# Tuning a nanobody against an adenine-specific DNA methyltransferase

The target comes from a site-specific DNA-methyltransferase (adenine-specific): MAHLAEEMIRMNRKKQEEIRGFLAWLEDFIGAGVDDLSNKTKVQAYYEIEFPELLAVLKKKKRKLACDPSRRAFGEDLRREYSATVEKLAPLLLRIGEVDRLIDAIVYRLYGLTAEEVAIVEGSLS

The starting binder is a 125-residue nanobody: QVQLVESGGGVVQPGRSLRLSCAASGSISYSISMGWYRQAPGKQRELVASIDVVLEEINYADSVKGRFTISRDNSKNTMYLQMNSLKPEDTAVYYCYAKIVRLTPGRRPEADDYWGQGTQVTVSS

Backbone model:
């Protein structure tokens, strides 16, 4: 348990460092703060959306940017950097998911939960 | 597709050394983990040494600590196991293993497991 929690902390730190690095690059690239964008939540979680959606979010706020997001070079440079950060994040996200599921299984076993009780706890209430 | 091919196995006397190589037909730079497993006749496959690529950590089975060293060379897509001070109980088929990220446009990232076909290591007098 303690070892898994330490691994989770380390992996989440690495994840946040990569996200911070991309967002810092992005702010310099567009000449605007991410917090000033109306769709900032999607930009802050860019690794959860496809590239065309990220580009569309930035195009909707063209007036806030110090550059023209409709130019081909903008899209090409953004795609290149987006692909690089998603490729770095993918192993982290997959490993985090694996450890998270393992921690949950250990916790449920310690509390003696059945598979039915686990479904209730995890909010499979639909 | 990635294919893993082991080499370097053989028959050696106790106390001697062998170096196993695992060549990959594709990039191993996007791996989550990689390592060596072994299986003796009638026993379950067991972990020998692994690299946790995400956390940059190396793990060894207690039975091989201090004797075996795992390493990799990403430029050659090759992983190695240096086996020193070999004992008869190290006799097994050794398999290389990798868990590698697969990125498919429009889909969530996935991880696939790859296994080599194995190389025999026999330690006997």

Numbering is sequential along each chain. None of these binders has been made or assayed; structures and outcomes alike are computed.

The nanobody sits against target helices. Its Ile32, Val54 and Val101 surround the target's Pro91, its Tyr30 hydrogen-bonds to Glu87, and its Leu55 rests on Glu7, Arg10 and Met11. Binder residues Asp52, Glu57 and Lys99 form salt bridges with the target's Arg95, Arg10 and Glu98, respectively.

Each round makes substitutions in the parent, the best binder so far.

## Round 1

Should p.Val54Ile be adopted, the target is predicted to be held more weakly. The binder's Val54, in CDR2, nestles among the target's Met11, Pro91, Leu92 and Arg95. Isoleucine adds only one carbon, yet no reliable pose emerges, suggesting a snug site. The parent stays.

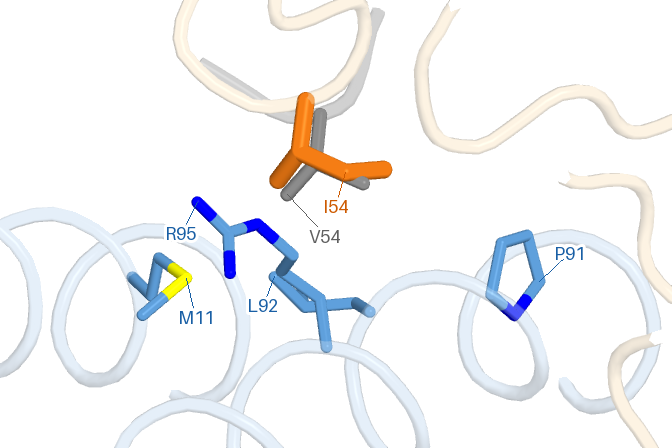
Close-up of p.Val54Ile by Met11, Pro91, Leu92 and Arg95, with the old side chain gray, the new one orange and target residues blue. These views use one predicted model apiece and draw its polar contacts as dashes; a bond that most other predictions lack is treated as absent in the text.

## Round 2

It seems that p.Ile32Thr, p.Val101Leu and p.Pro109Tyr together are unfavorable to predicted binding. The binder's Ile32 and Val101 share the target's Pro91 and Leu94, while Pro109 touches Ala90. Added polarity or bulk could upset this nonpolar packing, but the variant's placement is too uncertain to tell. All three are dropped.

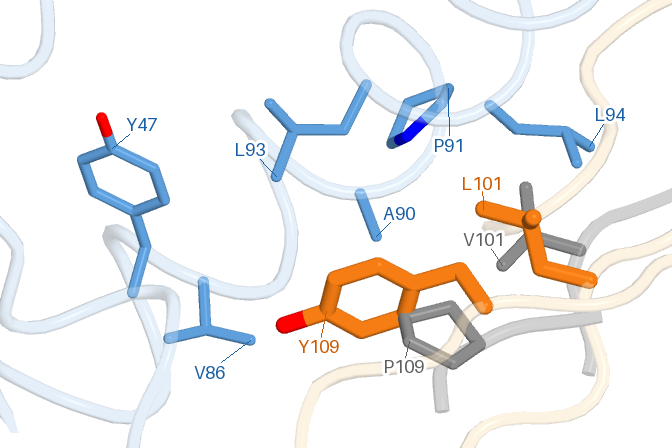
p.Pro109Tyr and p.Val101Leu, with the target's Ala90, Pro91, Leu93 and Leu94.

## Round 3

Following p.Pro109Glu and p.Ala111Leu, modelled binding is much weaker. In CDR3, Pro109 lies against the target's Ala90 and Ala111 only grazes its Leu94. The variant has no dependable pose, perhaps because charge or bulk suits this surface poorly. Neither is kept.

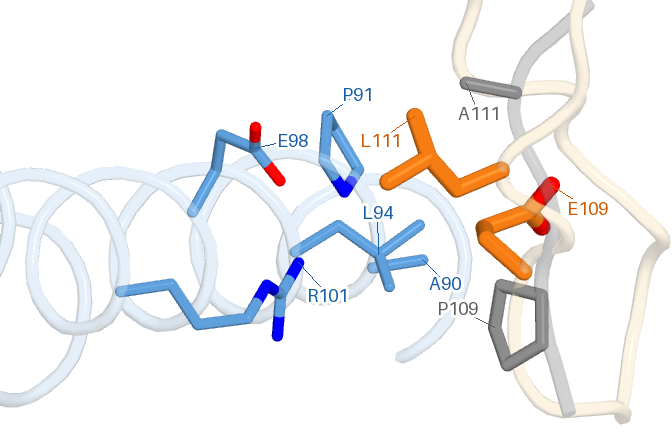
p.Pro109Glu and p.Ala111Leu, with the target's Ala90, Leu94 and Glu98.

## Round 4

With p.Leu55Tyr, the target is predicted to be held more tightly. Leucine packs on the target's Glu7, Arg10 and Met11, with a backbone hydrogen bond to Arg10; tyrosine instead spans Glu7 and Arg95, whose long side chains can support a ring.

The binder's Ser29 gains a hydrogen bond to the target's Glu87, and its Tyr30 reaches Val86. However, binder Glu57 and Lys99 lose their salt bridges, and Pro109 leaves the target's Ala90. The benefit may therefore reflect a wider resettling. This becomes the parent.

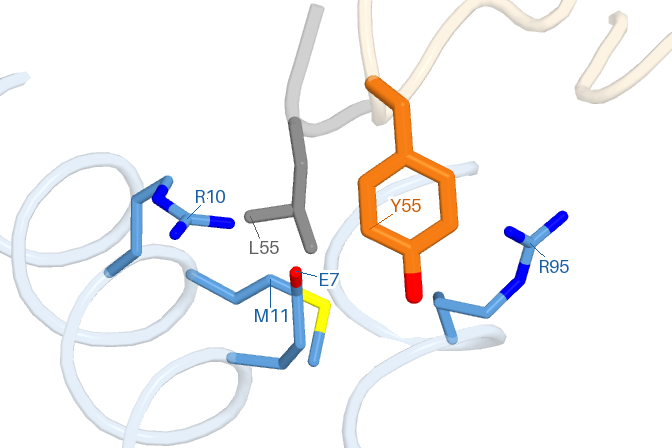
p.Leu55Tyr, with the target's Glu7, Arg10, Met11 and Arg95.

## Round 5

The combination of p.Asp52Leu, p.Leu103Ser and p.Ala111Pro appears highly unfavorable to computed binding. In the parent, Asp52 pairs with the target's Arg95, Leu103 covers Ala90 and Ala111 meets Leu94. Removing a charge partner, shrinking a hydrophobe and constraining the backbone could each hurt, and no credible pose remains. The parent stands.

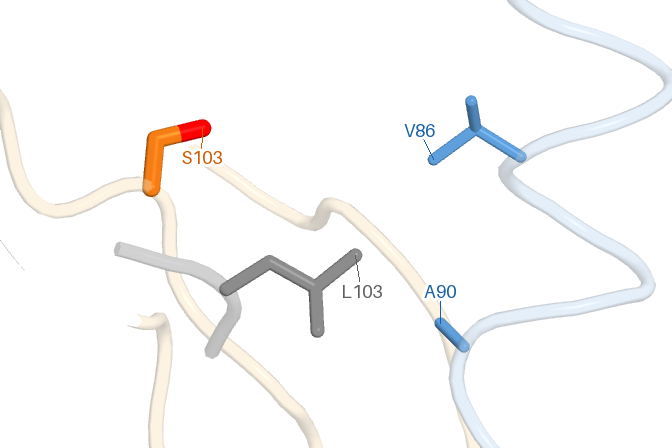
p.Leu103Ser by the target's Val86 and Ala90, with the variant overlaid on the parent's pose.

## Round 6

Following p.Tyr30His, predicted binding is much weaker. In CDR1, Tyr30 lies across the target's Val86, Glu87 and Ala90. The smaller, more polar histidine may cover them less well in this parent, though the variant cannot be placed with confidence. Tyrosine stays.

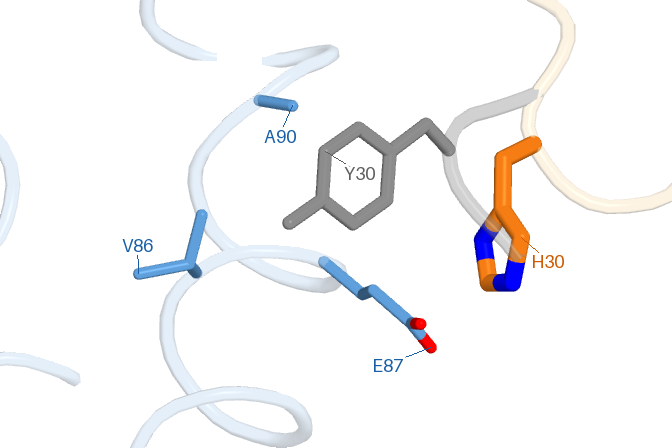
p.Tyr30His, with the target's Val86, Glu87 and Ala90.

## Round 7

Should p.Ser29Lys, p.Tyr30His and p.Tyr55Leu be adopted, the target is expected to be held about equally tightly. The pose shifts: the binder's position 29 leaves the target's Glu87, while His30 touches only that residue. Binder Leu55 recovers its original contacts and Glu57 bridges to the target's Arg10 again, although Asp52 and Glu57 both sit near its like-charged Glu7.

Histidine's cost evidently depends on its companions, possibly through the altered pose. The parent is retained.

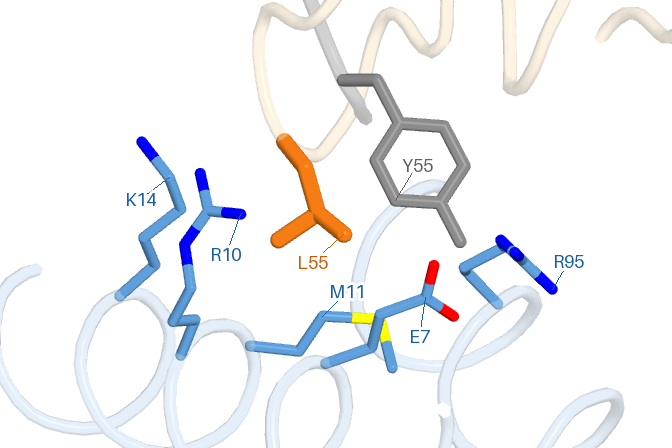
p.Tyr55Leu, with the target's Glu7, Arg10, Met11, Lys14 and Arg95.

## Round 8

It seems that p.Leu103Gln and p.Pro109Ile are, as a pair, very unfavorable to modelled binding. The binder's Leu103 packs against the target's Ala90, and Pro109 now rests on Leu93 and Leu94. Glutamine adds polarity while isoleucine removes proline's backbone constraint; either might explain why no clear pose emerges. Both are discarded.

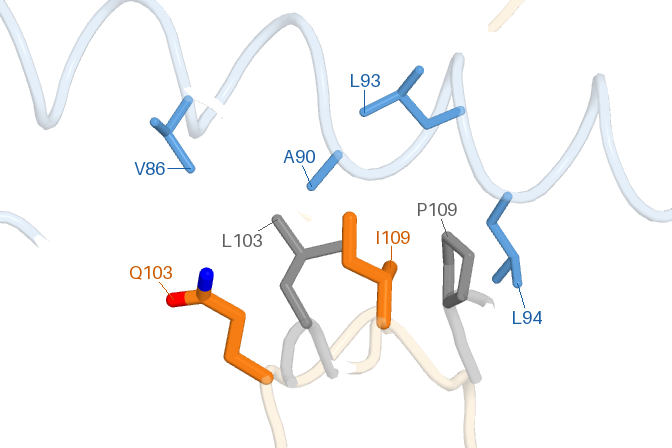
p.Pro109Ile and p.Leu103Gln, with the target's Val86, Ala90, Leu93 and Leu94.

## Round 9

After p.Glu110Phe, the binder is predicted to bind far more weakly. Its Glu110 only brushes the target's Leu94, and the variant lacks a trustworthy pose. So slight a contact does not explain the loss. Glutamate remains.

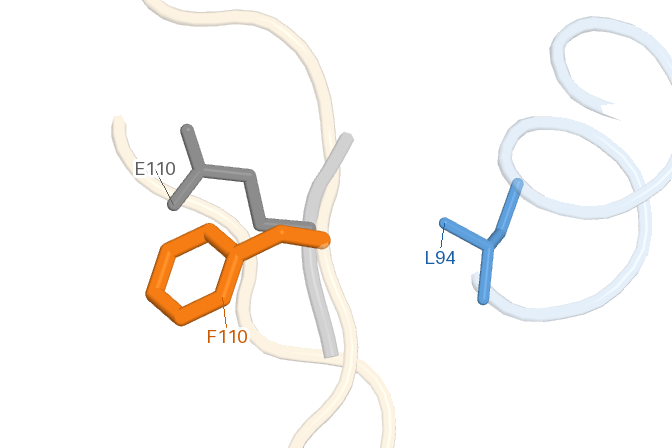
p.Glu110Phe, with the target's Leu94.

## Round 10

If p.Pro105Arg is adopted, the modelled hold on the target weakens sharply. The binder's Pro105 leans on Glu50 in a target loop. Arginine could in principle pair with that acid, but no convincing pose appears, so proline may matter for shaping CDR3. It stays.

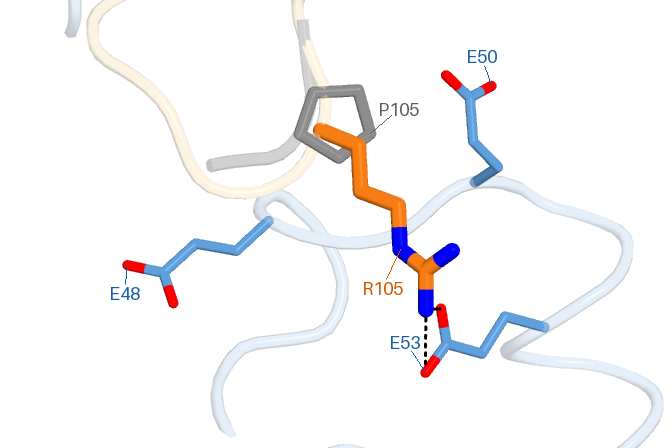
p.Pro105Arg, with the target's Glu48, Glu50 and Glu53.

## Round 11

Together, p.Leu103Tyr and p.Ala111Leu look strongly unfavorable to predicted binding. Both enlarge binder side chains that already meet the target, at Ala90 and Leu94 respectively. Crowding is plausible, but the pose is unresolved and neither substitution is isolated. The parent is unchanged.

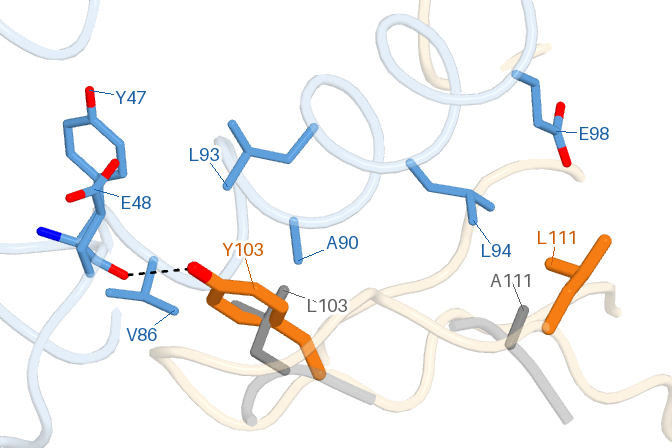
p.Leu103Tyr and p.Ala111Leu, with the target's Val86, Ala90, Leu93 and Leu94.

## Round 12

Following p.Glu56Asn, computed binding is much weaker. The parent's Glu56, in CDR2, forms a salt bridge with the target's Lys14. Shorter, neutral asparagine cannot supply that charge pairing, which may be why the variant has no well-defined pose. Glutamate is kept.

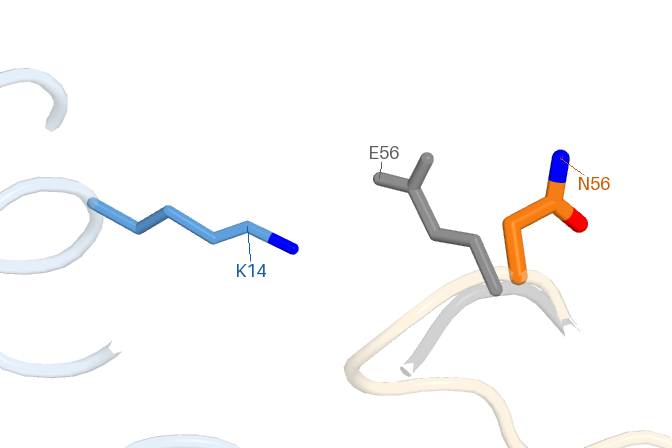
p.Glu56Asn, with the target's Lys14.

## Round 13

Should p.Lys99Arg and p.Arg107Asn be adopted, the target is predicted to be held more tightly. Neither CDR3 position makes a lasting target contact in the parent. Arg99 now bridges to the target's Glu98, despite approaching its positive Arg95. Asn107 packs on the target's Tyr47 and Glu48, and hydrogen-bonds to Tyr82 and the backbone of Tyr47 and Ile49. Its compact amide, both donor and acceptor, suits such a site.

The new contacts seem to outweigh binder Ile32 leaving the target's Arg95 and Pro105 leaving Glu50, though the credit cannot be divided. Both substitutions carry forward.

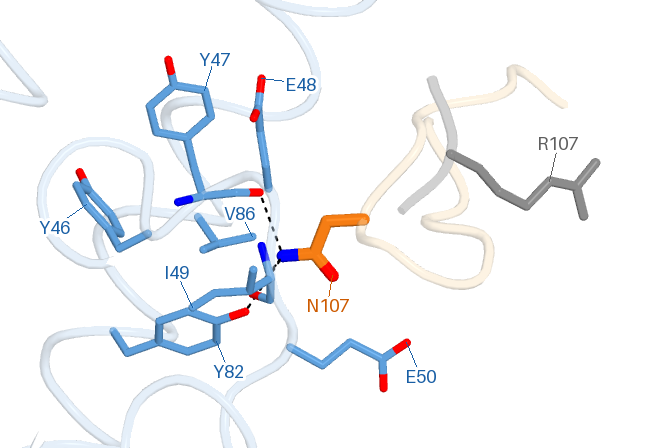
p.Arg107Asn by the target's Tyr47, Glu48, Ile49 and Tyr82, with the old binder overlaid on the new pose.

## Round 14

It seems that p.Tyr30Asp, p.Asn107Tyr and p.Pro109Leu are collectively very unfavorable to predicted binding. They put an acid where the binder meets the target's Glu87, remove Asn107's hydrogen-bonding amide, and replace the proline lying on the target's Leu93 and Leu94. Any could contribute, and no reliable pose is available to distinguish them. None is kept.

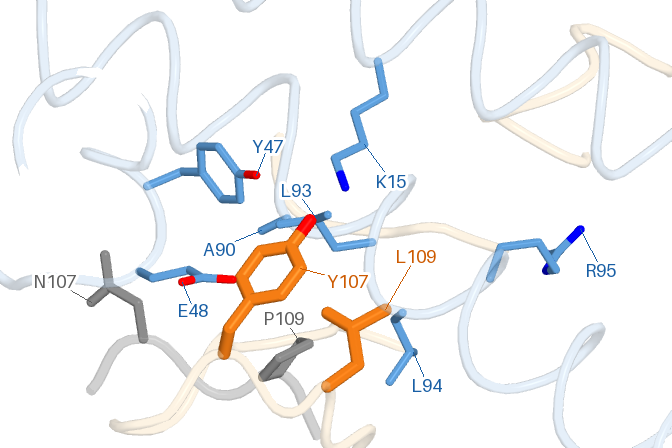
p.Asn107Tyr and p.Pro109Leu by the target's Tyr47, Glu48, Leu93 and Leu94, with the variant overlaid on the parent's pose.

## Round 15

Following p.Ser29Glu, p.Tyr55Leu and p.Ile100Leu, the binder is predicted to bind more strongly. Its position 29 gives up the target's Glu87, and position 100 makes no persistent target contact before or after. Leu55 trades the target's Arg95 for packing and a backbone hydrogen bond with Arg10.

The binder's Glu57 also regains Arg10, albeit near Glu7, and its Arg99 no longer crowds Arg95. Binder Tyr30 swaps Ala90 for Lys88, while Val54 loses a backbone hydrogen bond to Lys14. Better charge pairing may help, but no single substitution can claim the gain. All three are kept.

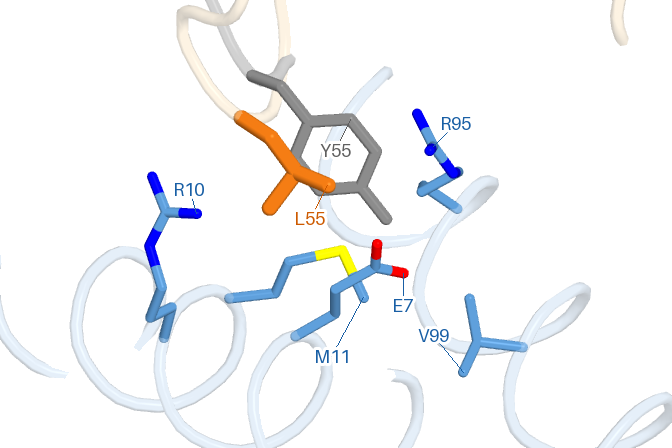
p.Tyr55Leu, with the target's Glu7, Arg10, Met11 and Arg95.

## What this target wants

The best design overall comes from round 15: QVQLVESGGGVVQPGRSLRLSCAASGSIEYSISMGWYRQAPGKQRELVASIDVVLEEINYADSVKGRFTISRDNSKNTMYLQMNSLKPEDTAVYYCYARLVRLTPGNRPEADDYWGQGTQVTVSS

It differs from the start by p.Ser29Glu, p.Lys99Arg, p.Ile100Leu and p.Arg107Asn. Its predicted binding is far better, with moderate confidence in the interface.

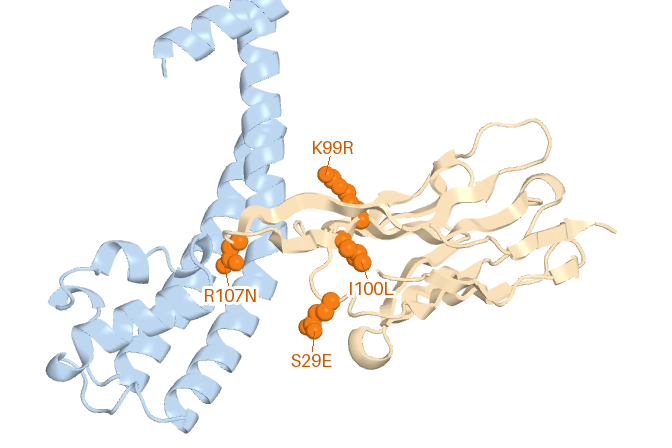
The final complex, with the target pale blue, the binder pale orange and side chains that differ from the start as orange spheres.

The predictions favor close nonpolar packing along the target's Ala90 to Leu94, supplied by the binder's Ile32, Val54, Val101, Leu103 and Pro109, with Tyr30 alongside on Glu87 and Lys88. Binder position 55 accepts leucine or tyrosine, depending on context.

Around that core, they favor complementary charges: binder acids at 52, 56 and 57 facing the target's Arg95, Lys14 and Arg10, and Arg99 facing Glu98. The binder's Asn107 supplies a small amide for the target's Tyr47, Ile49 and Tyr82.

They disfavor enlarging the binder's Val54 to isoleucine, neutralizing Glu56 with asparagine, arginine at 105 and phenylalanine at 110. Replacing its Leu103, Pro109 or Ala111 also looks risky, though those substitutions appear only in combinations.